User: What surface does the binder cover on this target, a DUF3572 family protein from Paracoccaceae?

Target: MKNPGKPPVYGREAAETLGAQALEWLAGDPERLTGFLGASGLSPRELMTRASDPAILGAILDHLMTSDDLVMAFCDAMGLSYLAPQAARAVLPGGETWHWT

Starting binder: DEEEKKKIRKFLFRVRKEFAEAAERALQSFSDDDDDFEEILAEAAEIFENKFEQFEREFEKQSPARLPIMIRALRILYRLFKFFVRERRR

Co-folded model of the target and the binder:
Amino acid sequence: MKNPGKPPVYGREAAETLGAQALEWLAGDPERLTGFLGASGLSPRELMTRASDPAILGAILDHLMTSDDLVMAFCDAMGLSYLAPQAARAVLPGGETWHWT
Amino acid sequence: DEEEKKKIRKFLFRVRKEFAEAAERALQSFSDDDDDFEEILAEAAEIFENKFEQFEREFEKQSPARLPIMIRALRILYRLFKFFVRERRR
């Protein structure tokens, strides 16, 4: 990571990998994971069943980006640009509301 | 490389065994009053085994480039499992 002010470019597979990193990171901290489940309304069963679902991975990144402290802690832990979650989110499903169509 | 593949197979065998042992201990630790928890554990174990079998098939047939992604998926399931066990014990 050499230019943290420049947004990275993500393909779909790389974005899914970032989302999985974020989920793994959240799952290592019970308070953070509880926060995500509460904010998302997902049940524990739904999360286990859909942990690889690109829409769920997008929702994980959305959750991180609701708090500057949270998203920065994740990026610092992973050595990522602070723009990486936004860039990855843009190519994952759920950026449009799936309930509208 | 065959030597790296051998190390990865040994690692996968150990992870599968550790997950199964943790699931068995969790089931033995809970009273009969927690039927929801047993159902969640059974579902988690099935999901884990299906992903593990998928990984083993792809590992034998495919490039090692997918291994880090698939190993991460197994770790996520294990961490979620431990979280749900901890949540129920509270």

Model: It covers a mostly helical surface, with a nonpolar patch around target Leu33, Leu37, Leu47 and Met48, bordered by charged Glu24 and Arg45. Binder helix 3 supplies most contacts, helped by helix 2. All structures and binding outcomes here are computed predictions, not measurements.

User: Every replacement is in the binder, and each candidate is compared with the incumbent, the best design so far. Glu39 has no steady contact, while Leu80 packs against target Leu33, Leu47 and Met48. Does Glu39Ile + Leu80Tyr leave affinity intact?

Model: No, predicted affinity drops. The candidate has no reliable placement on the target. Tyrosine may be too bulky for that patch, but the replacements cannot be separated.

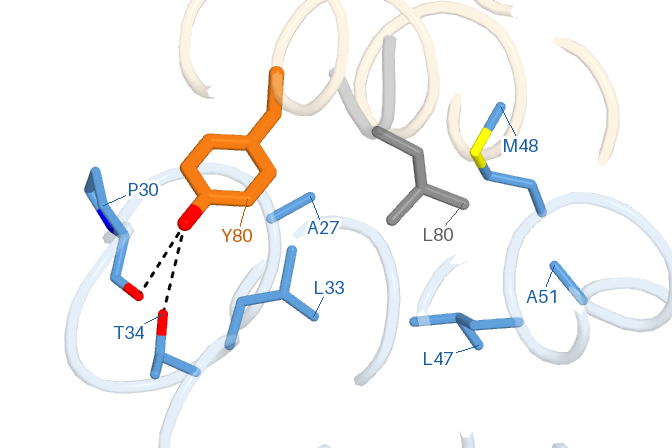
Leu80Tyr (old side chain gray, new orange) near target Leu33, Leu47 and Met48 (blue). Dashes in these pictures mark polar contacts in a single prediction; the discussion ignores those that don't recur across predictions.

User: Ile40 grazes target Arg45, and Ala73 has no steady contact. Is Ile40Phe + Ala73Met better, worse or the same?

Model: Far better, as predicted, and it becomes the incumbent. Phe40 reaches target Met48, while Met73 lies against Ala20, Ala51, Ser52 and Leu57. Both larger side chains probably bury previously uncovered surface.

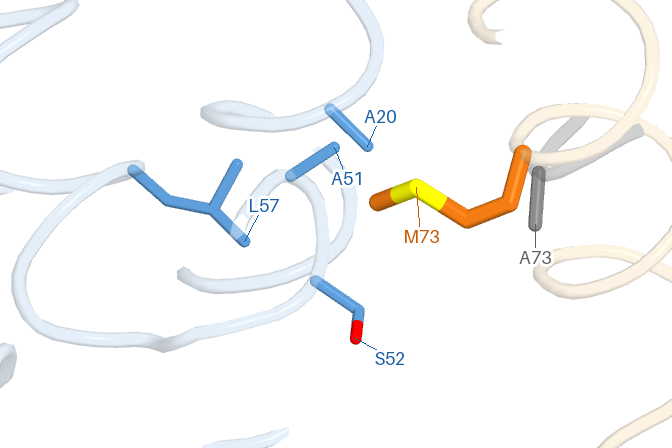
Ala73Met with target Ala20, Ala51, Ser52 and Leu57.

User: Phe48 rests on target Met48, Ile69 brushes Glu16, Thr17 and Ala20, and Arg75 forms a salt bridge with Glu24. Is Phe48Leu + Ile69Val + Arg75Gln harmful or helpful?

Model: Harmful, the prediction suggests. None of the new residues keeps a steady contact. Shorter side chains and a lost charge may all contribute.

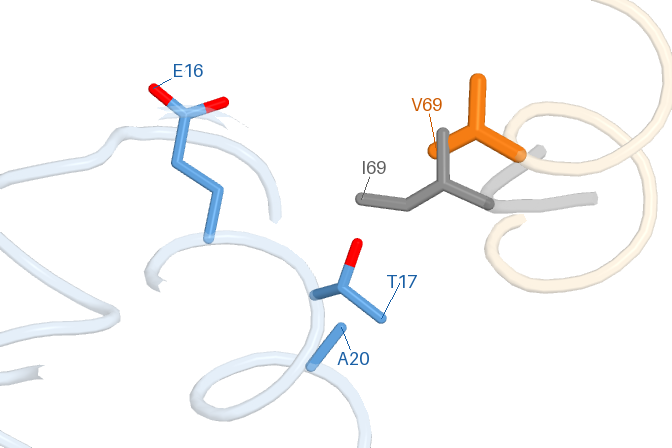
Ile69Val with target Glu16, Thr17 and Ala20.

User: Arg79 hydrogen-bonds to the backbone of target Glu24 and touches Ala27. Does Arg79Lys reduce affinity?

Model: No, it raises predicted affinity and is carried forward. Lys79 still touches target Ala27 but now forms a salt bridge with Glu24. The shorter side chain probably positions its charge better for that carboxylate.

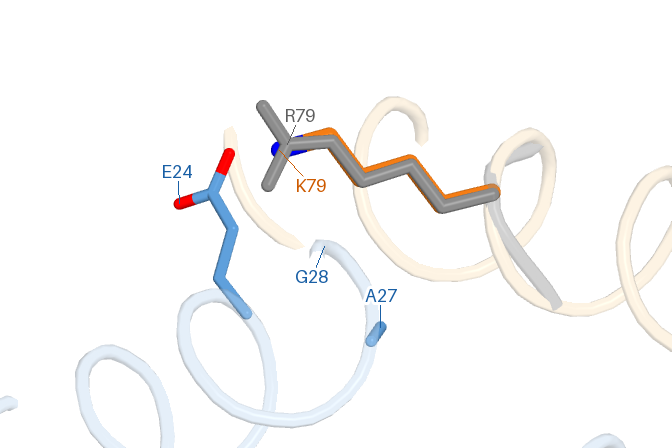
Arg79Lys with target Glu24, Ala27 and Gly28.

User: Ala23 has no steady contact, and Leu80 sits against target Leu33, Leu47 and Met48. Does Ala23Val + Leu80Val preserve affinity?

Model: No, computed affinity falls. Val23 makes no contact, Val80 trades target Leu33 for Pro44, and binder Phe84 loses Leu37 and Met48. The packing may be looser in this setting.

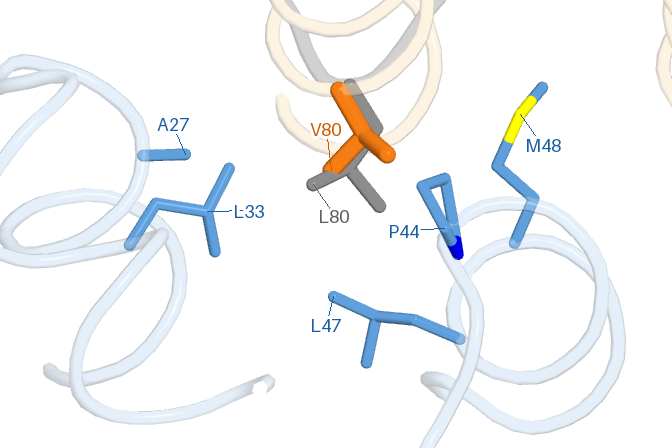
Leu80Val with target Leu33, Pro44, Leu47 and Met48.

User: Glu46 has no steady contact, Ile76 packs against target Ala20, Leu23 and Glu24, and Leu80 against Leu33, Leu47 and Met48. How does Glu46Ala + Ile76Met + Leu80Val compare?

Model: It is predicted to be far worse. Ala46 touches nothing, Met76 exchanges target Ala20 for Ala51, and Val80 exchanges Leu33 for Leu23. Changing side chains one helical turn apart may spoil their joint fit.

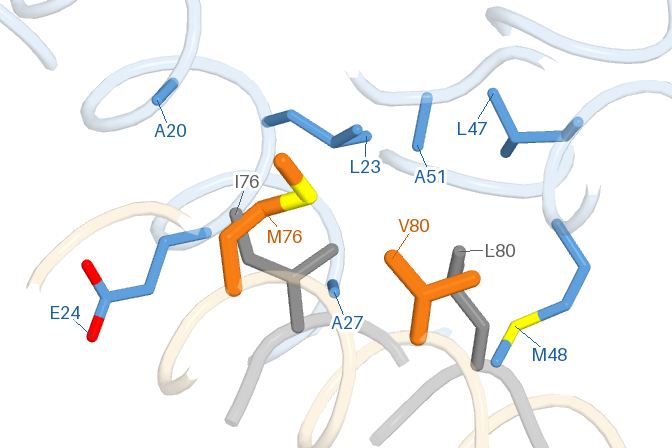
Leu80Val + Ile76Met with target Ala20, Leu23, Leu47 and Ala51.

User: Lys51 grazes target Ser52, and Phe83 covers Pro30, Leu33 and Leu37. Does Lys51Leu + Phe83Ile hurt or help?

Model: It hurts predicted binding. Leu51 has no steady contact, Ile83 retains only target Leu33, and binder Lys79 loses its salt bridge. Isoleucine seems too small to span the ring's patch.

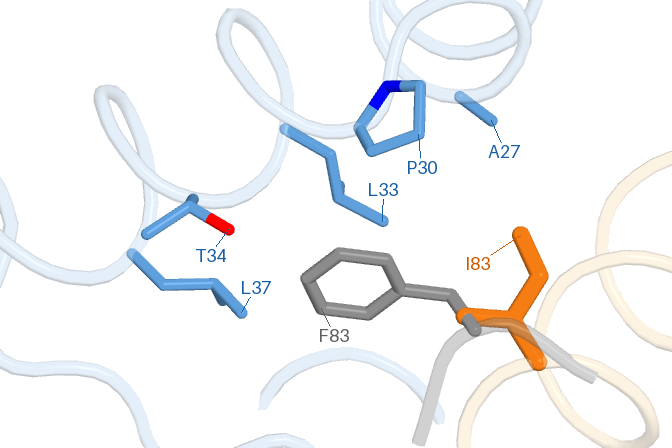
Phe83Ile with target Pro30, Leu33 and Leu37.

User: Arg75 and Lys79 both form salt bridges with target Glu24, and Lys79 touches Ala27. Does Arg75His + Lys79Gln lower affinity?

Model: No, predicted affinity is about the same, and the incumbent stays. His75 packs against and hydrogen-bonds to target Glu24, while Gln79 only brushes the surface. That bond, with new helix 2 contacts, may offset the lost bridges.

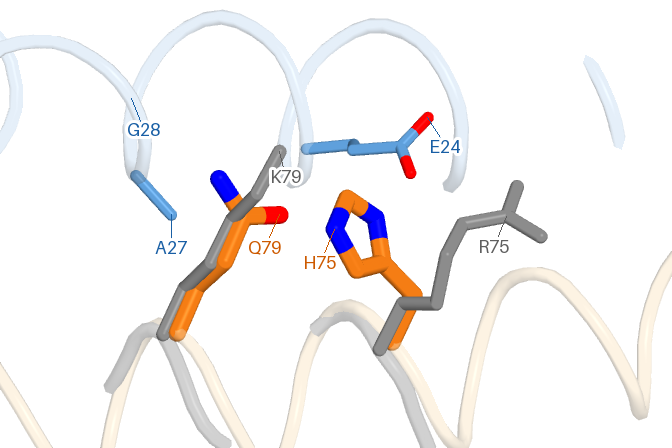
Lys79Gln + Arg75His with target Glu24, Ala27 and Gly28.

User: Does Phe83Ala, removing the ring over target Pro30, Leu33 and Leu37, leave affinity intact?

Model: No, modelled affinity drops. Ala83 only skims target Ala27 and Leu33. This lone replacement shows the ring matters, probably by burying nonpolar surface.

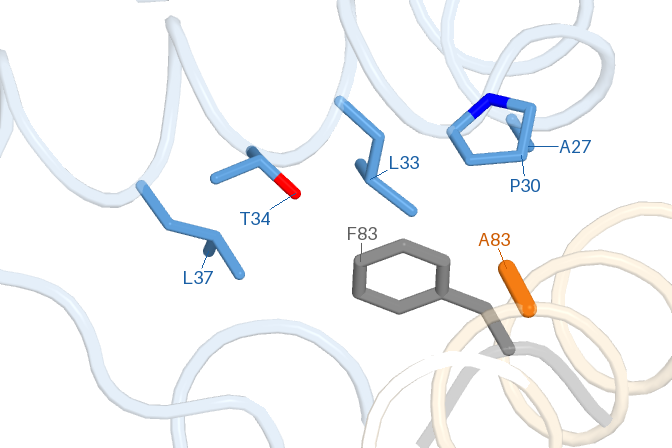
Phe83Ala with target Pro30, Leu33 and Leu37.

User: Met73 contacts target Ala51 and Ser52, while Lys79 pairs with Glu24 and touches Ala27. Is Met73Ser + Lys79Phe better, worse or the same?

Model: Far worse, by prediction. Ser73 hardly reaches target Ser52, and Phe79 lies against Glu24 and Ala27 without pairing charges. Lost bulk at 73 and a nonpolar ring beside an acid are both plausible costs.

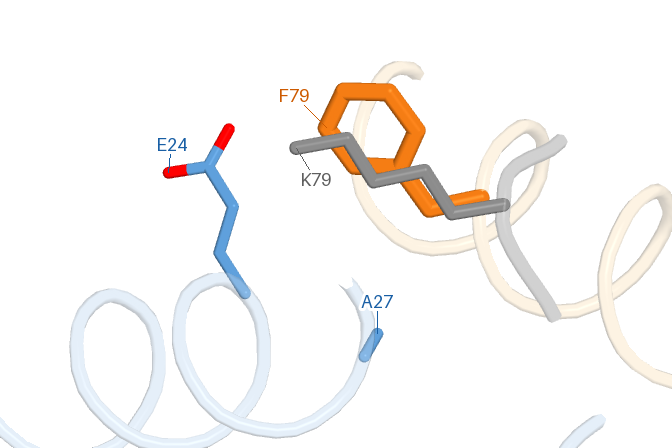
Lys79Phe with target Glu24 and Ala27.

User: Arg72 touches target Ala20 and Gln21 and forms a salt bridge with Glu24. Phe84 covers Leu37, Pro44 and Met48. Is Arg72Tyr + Phe84Trp harmful or helpful?

Model: Helpful, the prediction indicates, so this is the new incumbent. Tyr72 lies across target Thr17, Ala20, Gln21 and Glu24, and Trp84 covers Pro44, Arg45 and Met48. Broad rings apparently outweigh the lost bridge, though their shares are unknown.

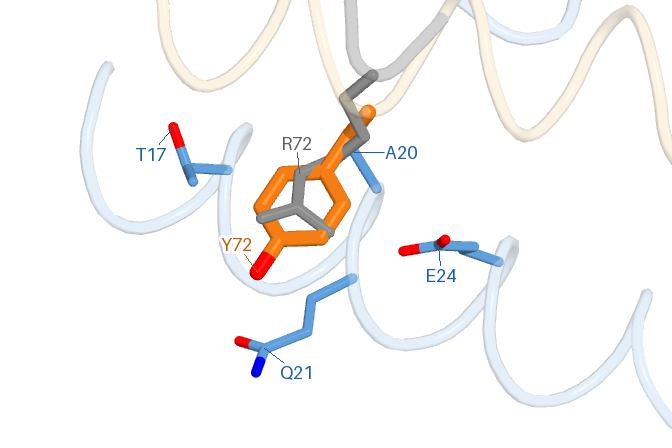
Arg72Tyr with target Thr17, Ala20, Gln21 and Glu24.

User: Lys17 has no steady contact, Ile69 touches target Glu16, Thr17 and Ala20, and Leu80 touches Leu33, Leu47 and Met48. Does Lys17Gln + Ile69Leu + Leu80Val reduce affinity?

Model: No, predicted affinity rises, and all three are kept. Gln17 makes no contact, Leu69 keeps only target Glu16, Val80 meets Pro44, Leu47 and Met48, and binder Phe81 gains Met48. Val80 featured in earlier losses, so it may suit the neighboring Trp84, or the other replacements may outweigh it.

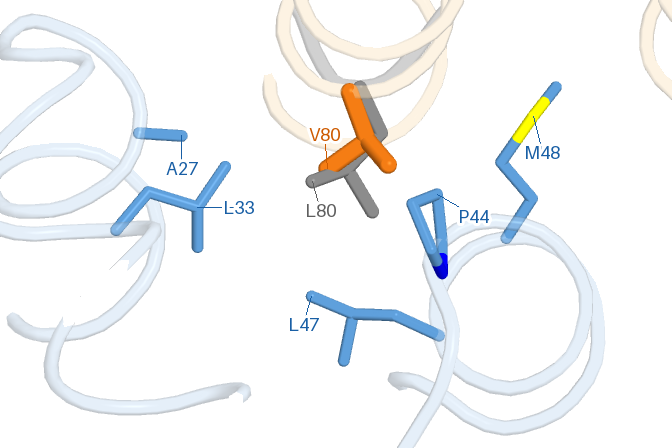
Leu80Val with target Leu33, Pro44, Leu47 and Met48.

User: Arg66 touches target Glu13 and pairs with Glu16. Phe83 covers Pro30, Leu33, Leu37 and Pro44, and Trp84 covers Pro44, Arg45 and Met48. Does affinity survive Arg66Lys + Phe83Met + Trp84Ile?

Model: Predicted affinity falls sharply. Lys66 only grazes target Glu13, Met83 keeps Leu33 and Pro44, and Ile84 just Pro44. Losing both rings and a salt bridge probably weakens both ends of the interface.

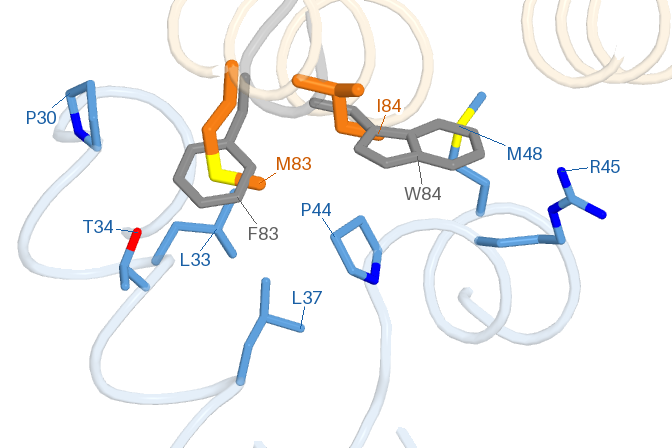
Phe83Met + Trp84Ile with target Pro30, Leu33, Pro44 and Met48.

User: Binder Glu24 has no steady contact, while Trp84 rests on target Pro44, Arg45 and Met48. How does Glu24Leu + Trp84Phe compare?

Model: Far worse, as modelled. Leu24 touches nothing, and Phe84 reaches only target Leu37 and Pro44. Binder Ile47 and Lys51 also lose target Arg45 and Thr49, so tryptophan may help seat helix 2.

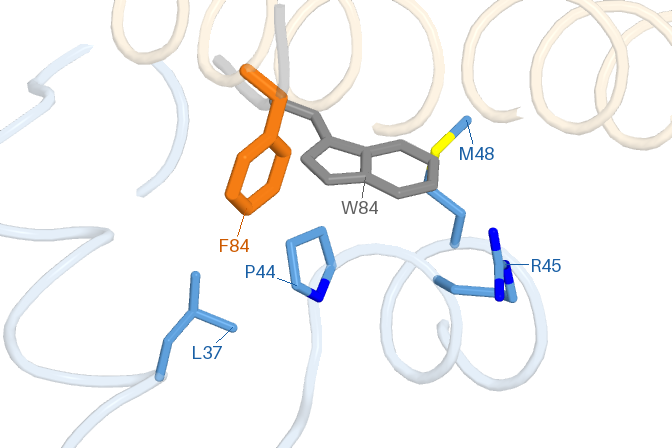
Trp84Phe with target Leu37, Pro44, Arg45 and Met48.

User: Tyr72 spans target Thr17, Ala20, Gln21 and Glu24, and Ile76 contacts Ala20, Leu23 and Glu24. Is Tyr72Leu + Ile76Met harmful or helpful?

Model: Very harmful, the prediction suggests. Leu72 loses target Thr17, and Met76 again swaps Ala20 for Ala51. A flat ring and a compact branched side chain probably fit this helix face better.

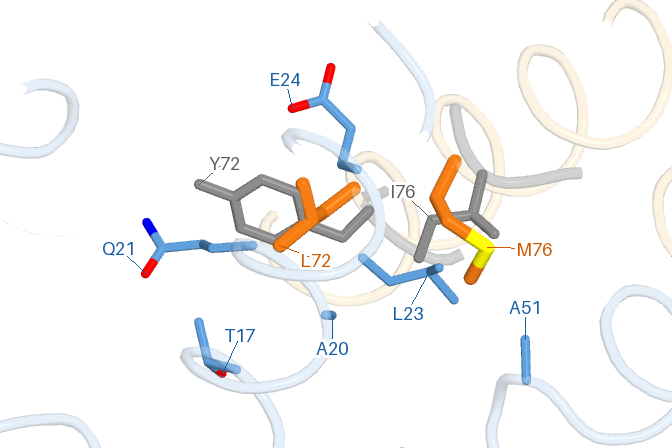
Tyr72Leu + Ile76Met with target Thr17, Ala20, Glu24 and Ala51.

User: Ala23 and Leu27 lack steady contacts, and Trp84 covers target Pro44, Arg45 and Met48. Does Ala23Val + Leu27Glu + Trp84Phe reduce affinity?

Model: Yes, predicted affinity is much lower. Val23 and Glu27 make no contact, and Phe84 holds only target Pro44. The smaller ring is a likely cause, though Glu27 could also disturb the binder's fold.

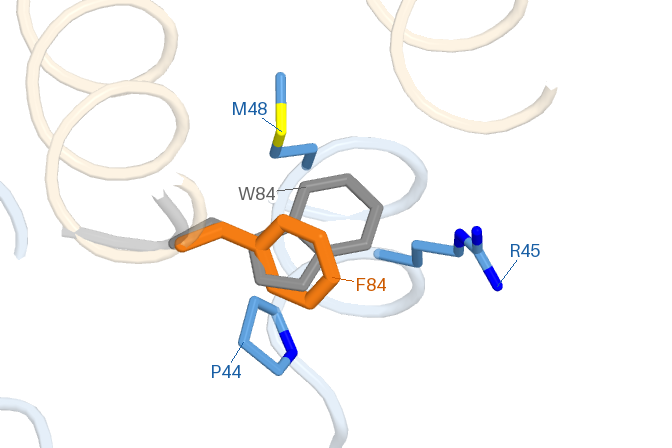
Trp84Phe with target Pro44, Arg45 and Met48.

User: Binder Glu24 has no steady contact, and Ile76 sits against target Ala20, Leu23 and Glu24. Does Glu24Leu + Ile76Met leave affinity intact?

Model: No, computed affinity drops steeply. Leu24 makes no contact, and Met76 once more leaves target Ala20 for Ala51. That recurring shift suggests a poor fit, although Leu24 also appeared in another large loss.

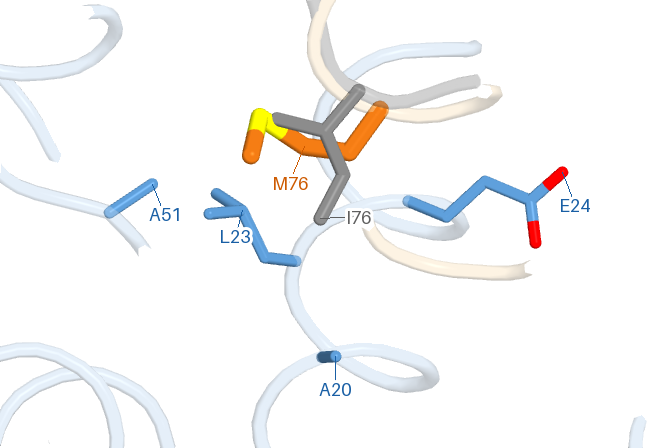
Ile76Met with target Ala20, Leu23, Glu24 and Ala51.

User: Glu21 and Gln54 lack steady contacts, while Trp84 touches target Pro44, Arg45 and Met48. Is Glu21Asp + Gln54Glu + Trp84Phe better, worse or the same?

Model: Far worse, by prediction. Asp21 and Glu54 touch nothing, and Phe84 keeps only target Pro44. Each return to phenylalanine loses heavily with different companions, which implicates it without isolating it.

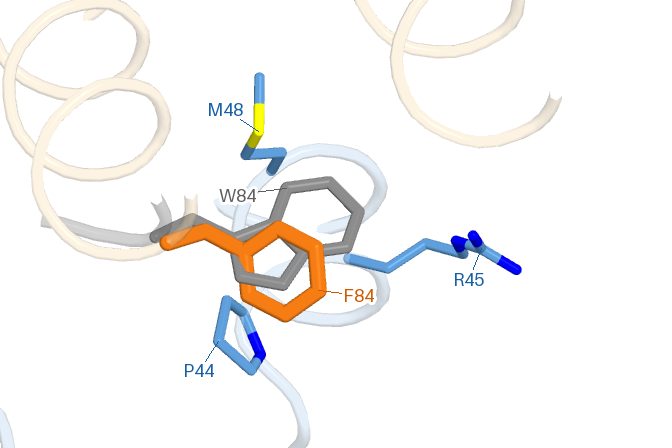
Trp84Phe with target Pro44, Arg45 and Met48.

User: Neither Glu21 nor Ala23 steadily contacts the target. Is Glu21Asp + Ala23Val harmful or helpful?

Model: Neither, apparently: predicted binding is about the same, and the incumbent stays. Both helix 1 positions remain out of contact, suggesting these replacements contributed little to earlier losses.

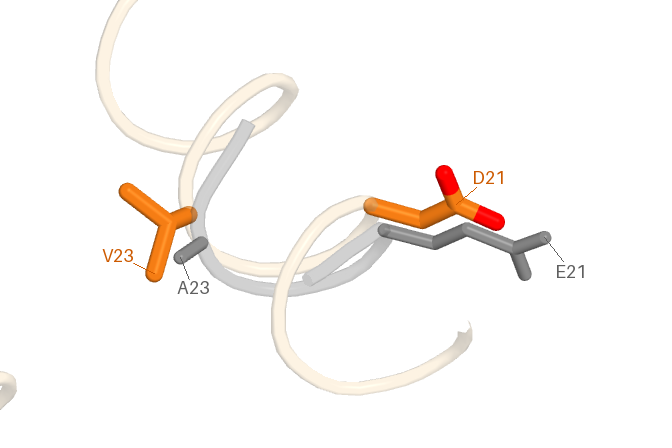
Glu21Asp + Ala23Val, with no target residue close enough to draw.

User: Which design is best overall?

Model: The incumbent, carrying Lys17Gln + Ile40Phe + Ile69Leu + Arg72Tyr + Ala73Met + Arg79Lys + Leu80Val + Phe84Trp. It is predicted to bind far better than the start, with a confidently modelled interface.

Final binder: DEEEKKKIRKFLFRVRQEFAEAAERALQSFSDDDDDFEEFLAEAAEIFENKFEQFEREFEKQSPARLPLMIYMLRILYKVFKFWVRERRR

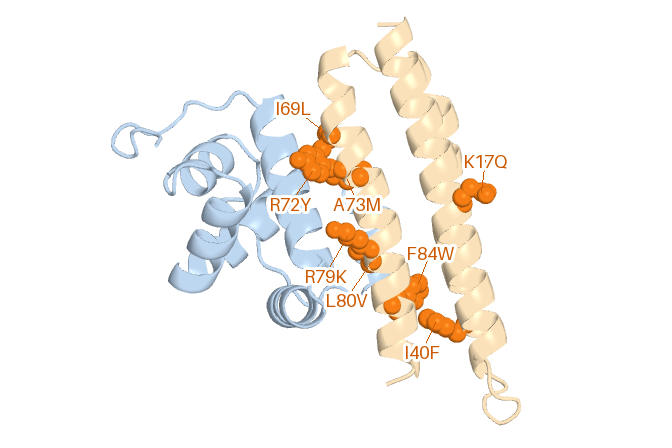
The final complex, target pale blue and binder pale orange, with side chains that differ from the start as orange spheres.

User: What does this target want from a binder?

Model: The predictions favor a broad, mostly nonpolar face on helix 3. They prefer Phe83 over target Pro30, Leu33 and Leu37, and Trp84 over Pro44, Arg45 and Met48. Binder Tyr72, Met73 and Ile76 surround target Ala20, offering a flat ring, a long nonpolar side chain and a compact branched one. Position 80 suits an aliphatic residue, leucine or valine depending on context.

At the edge, lysine beats arginine at 79 for pairing with target Glu24, although neutral polar residues at 75 and 79 together are tolerated. Binder Arg66 and Glu43 pair with target Glu16 and Arg45, while helix 2 adds packing around Met48.

The predictions argue against smaller residues at 83 or 84 and methionine at 76, and more tentatively against serine at 73, leucine at 72 and aromatic rings at 79 or 80. Of these, only shrinking 83 is tested alone.